Interviewer: What is the target, and where is its binding site?

Designer: It is a DUF397 domain-containing protein from Saccharothrix. The site is mostly strands, with hydrophobic side chains and accessible backbone among charged residues.

Interviewer: The target sequence is: MPYTPSATARGWFKSSFSTASGDCVEVMFDGAVVQVRDTKDQGAGPVITVDAAAWDDFLGQLVSGSVEADGALAVLPGPRGGAILRARDEDTGLRYTRGEWEMFMRGVRAGEFTHSAVVARAS

The starting design, a 67-residue minibinder, is: NPEVDKEIARLPPLSAAQRAELRRRFSTDQLFVLFFNIVGERSKVKVATTDLAMRVVWAALERAKNQ

How do they meet?

Designer: Binder helix 3 lies against target Leu76, Ile84 and Arg86, while a loop and short strand pair with the backbone of target Gly93 and Arg95. Every structure and effect here comes from computational prediction, not measurement. Each variant is compared with its parent, the best design so far.

Interviewer: What does Glu41→Phe do in the loop after helix 3?

Designer: Predicted binding is essentially unchanged. Glutamate forms a salt bridge with target Arg80, whereas phenylalanine simply rests against it. The ring may make up for the lost charge pairing. The parent stays.

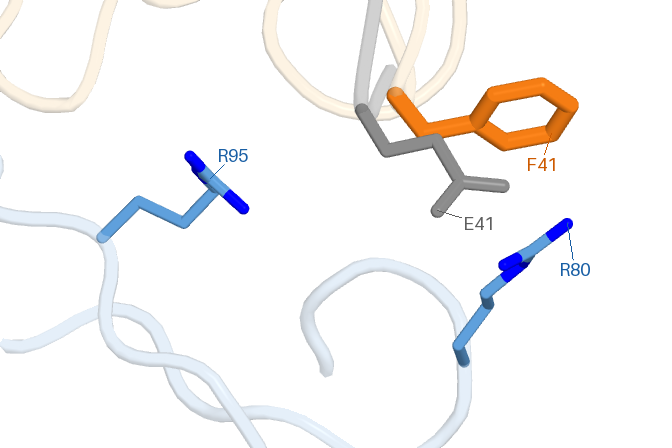
Glu41→Phe beside target Arg80 and Arg95, with the old side chain gray, the new one orange and target residues blue. In every panel, a dashed line is a polar contact in that particular model; the text follows the consensus of the predictions, so the two can differ.

Interviewer: And Thr50→His, in helix 4?

Designer: It makes no real difference to predicted binding. Threonine hydrogen-bonds to target Asp91; histidine leans on that residue and bonds backbone to backbone, apparently an even trade. Thr50 remains.

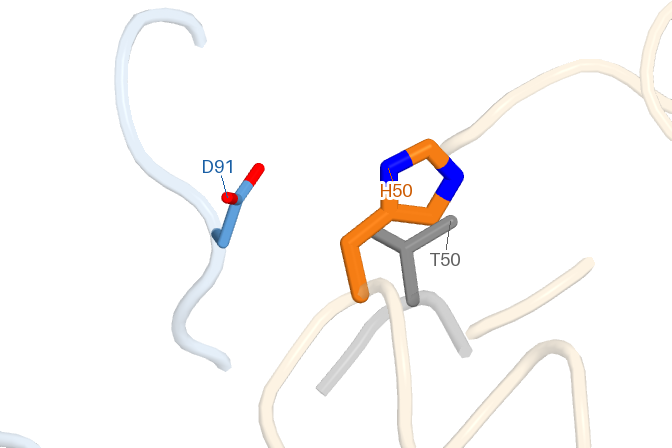
Thr50→His beside target Asp91.

Interviewer: What about Ala48→Leu, in the binder's strand?

Designer: Predicted binding improves. The backbone hydrogen bond to target Gly93 persists, and the longer side chain reaches target Arg95, probably filling space alanine leaves open. Binder Phe32 also trades contact with target Gly93 for Leu76 and Ile84. This becomes the parent.

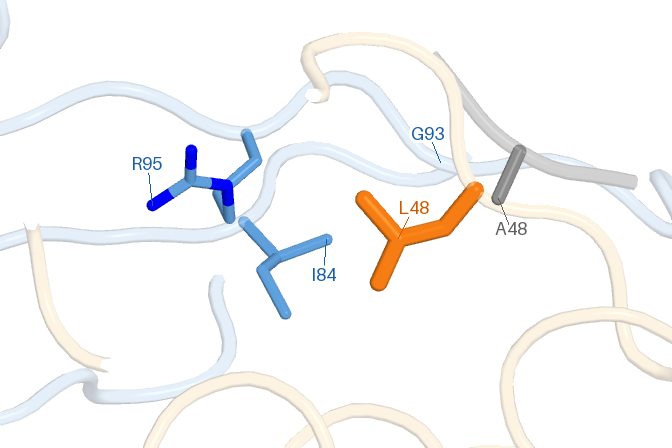
Ala48→Leu with target Ile84, Gly93 and Arg95.

Interviewer: How does Ala9→Asp fare in helix 1?

Designer: Predicted binding stays about level. Neither residue makes lasting contact with the target, so the new charge presumably has nothing to engage. The swap is dropped.

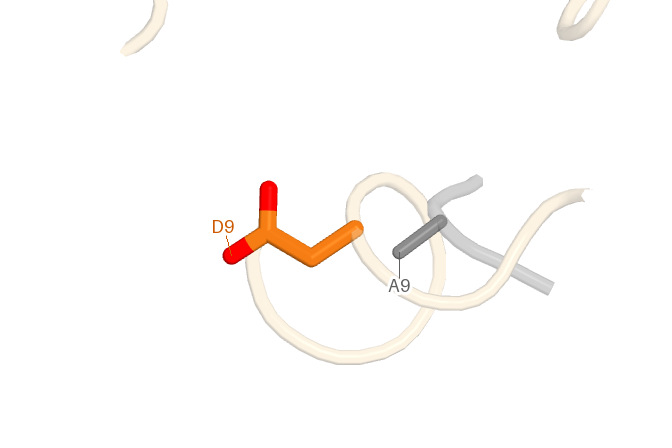
Ala9→Asp, with no target residue near enough to draw.

Interviewer: And Phe35→Trp, in helix 3?

Designer: That improves predicted binding and is kept. Phenylalanine only grazes target Arg95, while tryptophan settles against it. Its broader ring system plausibly offers arginine a better surface. Binder Phe36 also picks up target Pro77.

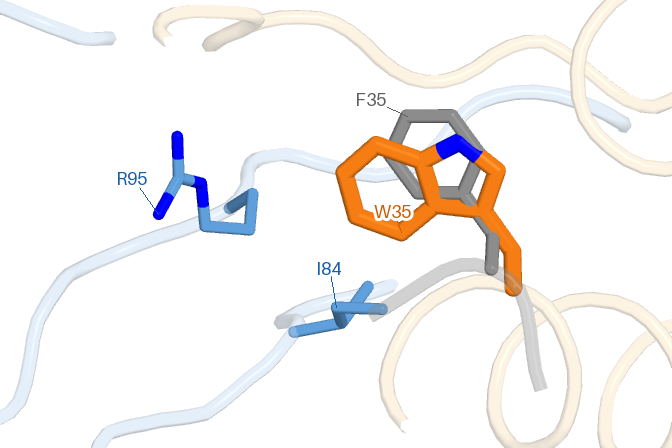
Phe35→Trp with target Ile84 and Arg95.

Interviewer: What happens with Ile8→Gln, Glu41→Trp, Val45→Arg and Lys46→Arg together?

Designer: Predicted binding is improved, and all four carry forward. In the parent's loop, Glu41 contacts target Thr97 and the backbone of Arg98. Trp41 instead spreads across target Arg80, Arg95, Tyr96 and Thr97 and hydrogen-bonds to the backbone of Pro79. Binder Arg46 keeps lysine's salt bridges to target Asp23 and Glu100 and adds Asp38.

Binder Arg45 retains valine's backbone bond to target Arg95, and position 8, in helix 1, stays off the interface. Trp41 and Arg46 look like the contributors, but no variant isolates them.

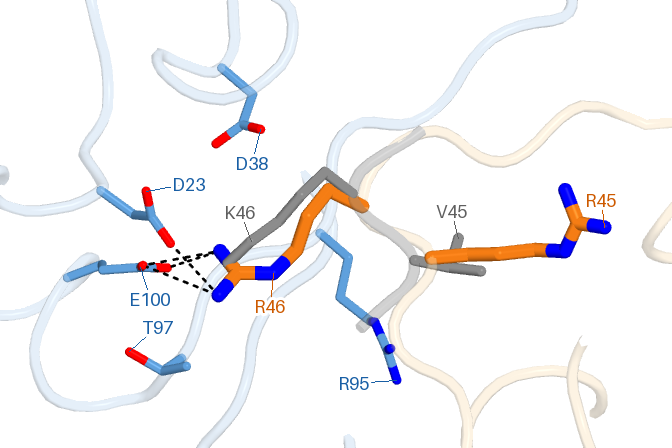
Lys46→Arg and Val45→Arg with target Asp23, Asp38, Arg95, Thr97 and Glu100.

Interviewer: How about Phe32→Asp in helix 3 with Val47→Phe in the strand?

Designer: Predicted binding is sharply reduced, so the parent stands. There, Phe32 lies against target Leu76, Ile84, Arg86, Thr92 and Gly93, and binder Val47 touches target Pro46. The variant cannot be placed reliably, leaving its contacts unknown. A charge on that partly hydrophobic patch is probably costly, though either swap could be responsible.

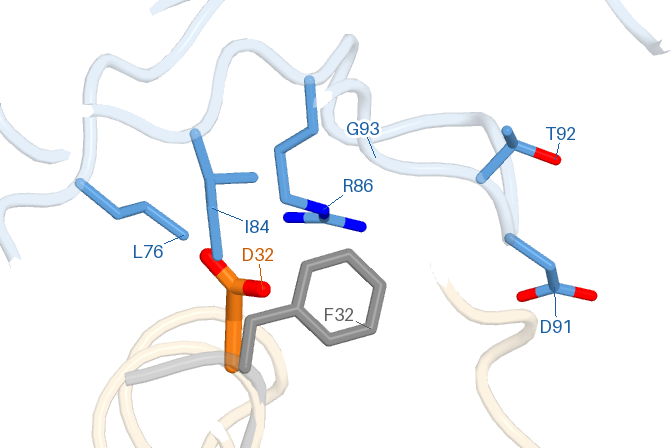
Phe32→Asp, overlaid on the parent's pose, with target Leu76, Ile84, Arg86 and Thr92.

Interviewer: What does Lys44→Gly do in the loop?

Designer: It reduces predicted binding and is discarded. Both residues merely brush target Arg95, so direct contacts don't explain it. Glycine may loosen the loop: binder Trp41 loses its hydrogen bond to target Pro79, and binder Trp35 its contact with target Arg95.

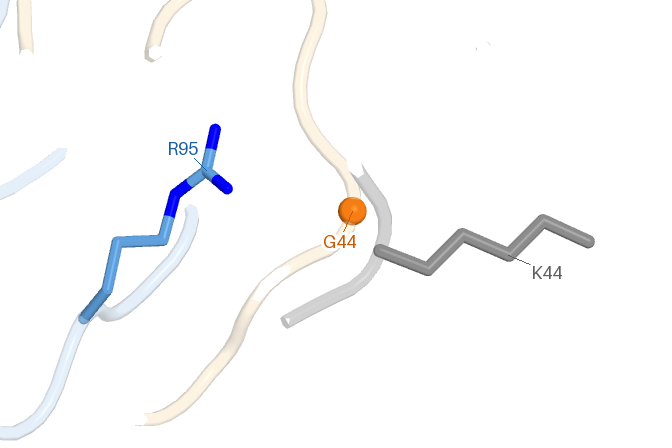
Lys44→Gly near target Arg95.

Interviewer: And Phe36→Trp in helix 3, paired with Arg46→Glu?

Designer: The pair greatly reduces predicted binding, and neither is kept. Trp36 preserves phenylalanine's contacts and adds target Pro77. Glu46, however, gives up the salt bridges to target Asp23, Asp38 and Glu100 and the backbone bond to Arg95, and sits near the like charges of target Asp38 and Asp41. Charge reversal is the likelier cause, although the swaps aren't separated.

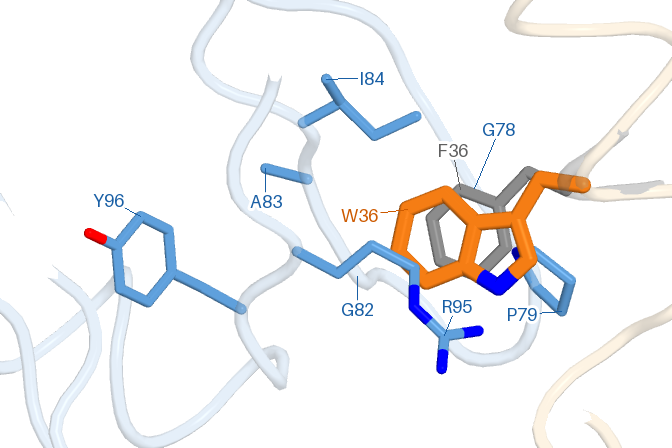
Phe36→Trp with target Gly78, Pro79, Gly82, Ile84 and Arg95.

Interviewer: What about combining Phe32→Ile, Lys44→Gln, Val47→Pro and Leu48→Thr?

Designer: Predicted binding is much reduced, with no dependable arrangement for the complex, so the parent stays. Isoleucine removes the ring lying on target Leu76 and Ile84, while proline could distort the strand where binder Leu48 pairs with target Gly93. Both are inferences, and no single swap can be blamed.

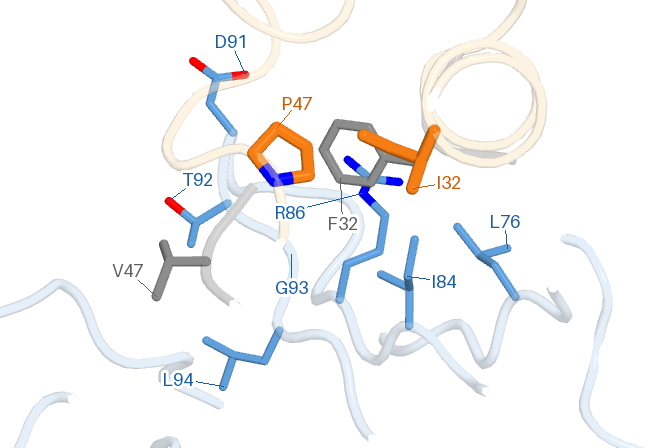
Phe32→Ile and Val47→Pro, overlaid on the parent's pose, with target Leu76, Ile84, Arg86, Gly93 and Leu94.

Interviewer: How does Phe36→Tyr do alone?

Designer: Predicted binding is reduced. Tyrosine keeps the ring's contacts with target Gly78, Pro79, Gly82, Ala83, Ile84 and Arg95, and adds a hydrogen bond to the backbone of Tyr96. But binder Trp35 loses target Ile84, and binder Trp41 loses target Arg95 and its bond to Pro79. Accommodating the hydroxyl seems to cost the neighbors more than it earns. Phe36 stays.

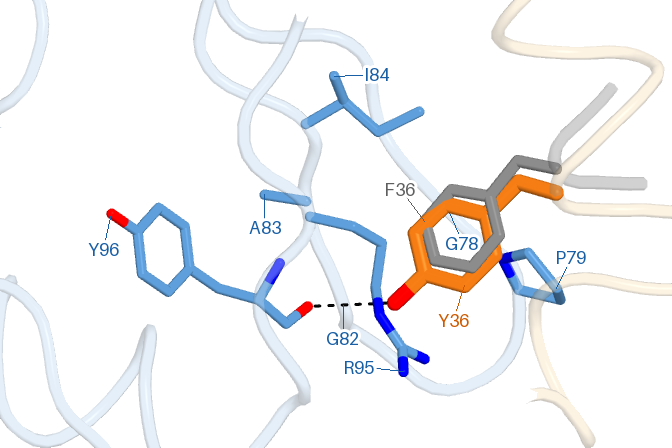
Phe36→Tyr with target Pro79, Ile84, Arg95 and Tyr96.

Interviewer: What comes of Thr50→Arg with Ala53→Val, both in helix 4?

Designer: This variant has improved predicted binding and becomes the parent. Arg50 keeps the backbone pairing with target Asp91 and replaces threonine's other hydrogen bonds there with a salt bridge. Binder Leu48 also nestles against target Ile84 and Gly93. Position 53 has no persistent contact before or after. The salt bridge is a plausible reason, since histidine made none and changed little, but valine could help indirectly.

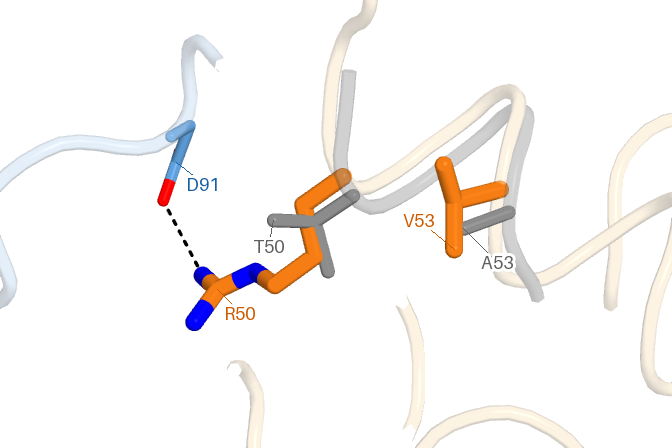
Thr50→Arg and Ala53→Val with target Asp91.

Interviewer: And Trp35→Phe, Trp41→Asp, Leu48→Phe and Arg50→Thr together?

Designer: They reduce predicted binding steeply, and none is retained. No trustworthy placement emerges, so only the old contacts are known. The variant removes both tryptophans from target Arg95, the leucine from target Ile84 and the charge that pairs with target Asp91. Several losses may add up.

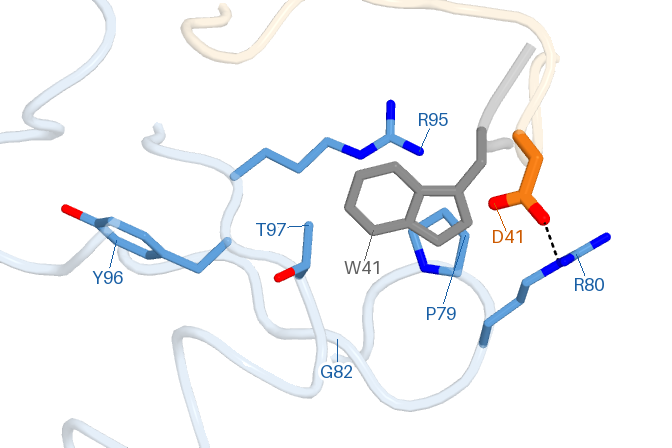
Trp41→Asp with target Pro79, Arg80, Arg95, Tyr96 and Thr97.

Interviewer: What does Val47→Arg do in the binder's strand?

Designer: It leaves predicted binding about the same. Valine touches target Asp41, Pro46 and Leu94. Arginine exchanges Pro46 for the target's own Val47 and forms a salt bridge with Asp41. That gain may be offset by the cost of ordering a long side chain. The parent keeps valine.

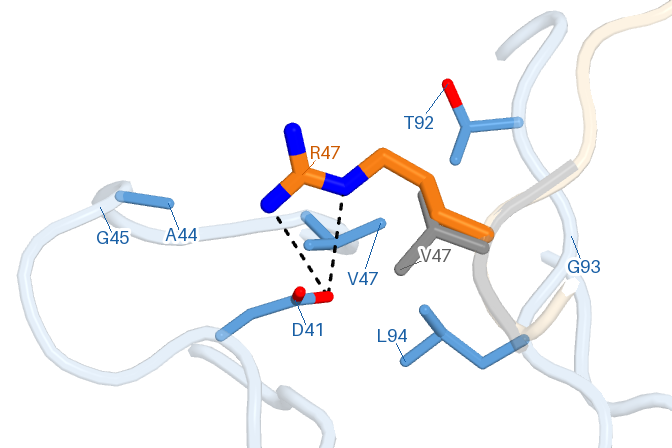
Binder Val47→Arg with target Asp41, Val47 and Leu94.

Interviewer: And Phe32→Leu by itself?

Designer: Predicted binding is greatly reduced, so Phe32 stays. Leucine still meets target Leu76 and Ile84, but no longer Arg86, Thr92 or Gly93. Binder Trp41 also loses target Arg95, Tyr96 and its bond to Pro79. Hydrophobicity alone seems insufficient here; the flat ring's reach may help seat the whole binder.

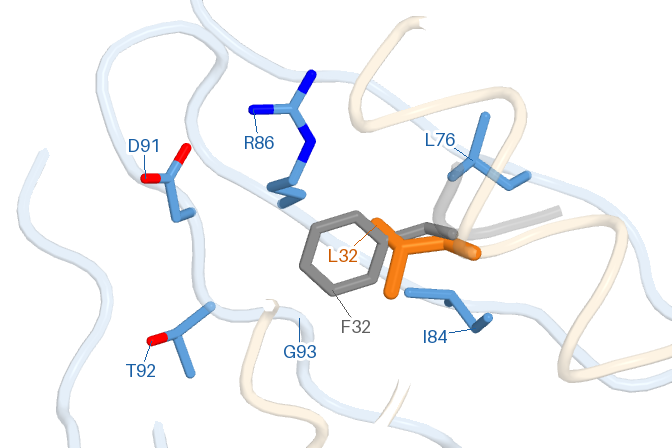
Phe32→Leu with target Leu76, Ile84, Arg86, Thr92 and Gly93.

Interviewer: What about Thr28→Gln with Phe32→Asp, both in helix 3?

Designer: The result is a large reduction in predicted binding, and both are dropped. Gln28 touches target Arg86 as threonine does. Asp32 forms a salt bridge with that arginine but loses target Thr92 and Gly93, while binder Asp29 loses its own bridge to Arg86. The missing ring is the likely problem, consistent with every replacement at 32.

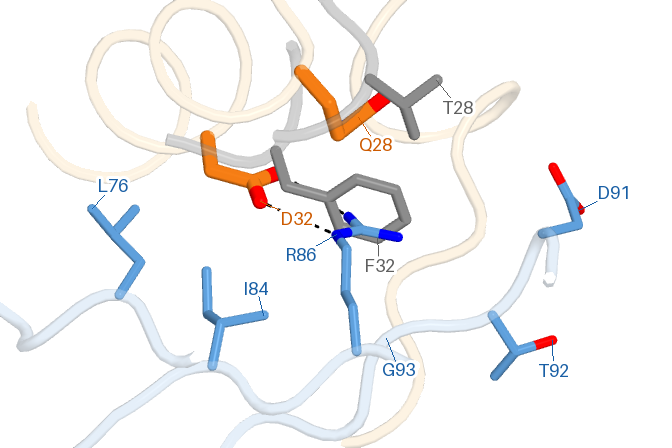
Phe32→Asp and Thr28→Gln with target Leu76, Ile84, Arg86, Thr92 and Gly93.

Interviewer: Which design is best overall?

Designer: The one carrying Ile8→Gln, Phe35→Trp, Glu41→Trp, Val45→Arg, Lys46→Arg, Ala48→Leu, Thr50→Arg and Ala53→Val. Its predicted binding is greatly improved over the start, and its interface is modelled with confidence.

Its sequence is: NPEVDKEQARLPPLSAAQRAELRRRFSTDQLFVLWFNIVGWRSKRRVLTRDLVMRVVWAALERAKNQ

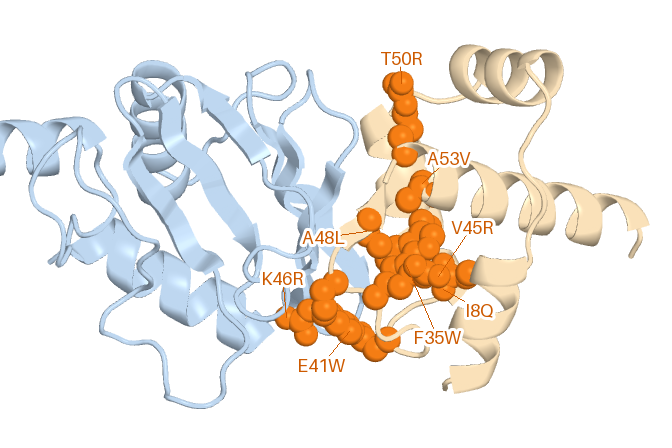
The final complex, with the target pale blue, the binder pale orange and side chains that differ from the start as orange spheres.

Interviewer: So what does this target want from a binder?

Designer: The predictions favor an aromatic face on helix 3: Phe32 spanning target Leu76, Ile84 and Arg86, Phe36 against target Gly78, Pro79 and Ile84, and Trp35 on target Arg95. Alongside it, they favor backbone pairing with target Asp91, Gly93 and Arg95, with leucine at binder position 48.

With less certainty, because these swaps come in groups, they favor binder Trp41 across target Arg80 and Tyr96, binder Arg46 facing target Asp38 and Glu100, and binder Arg50 at target Asp91.

In the binder, they argue against replacing Phe32, adding a hydroxyl at 36, putting glycine at 44 and, probably, placing a negative charge at 46. An extra hydrogen bond or salt bridge is not enough by itself; the favored designs keep the aromatic contacts and backbone pairing intact.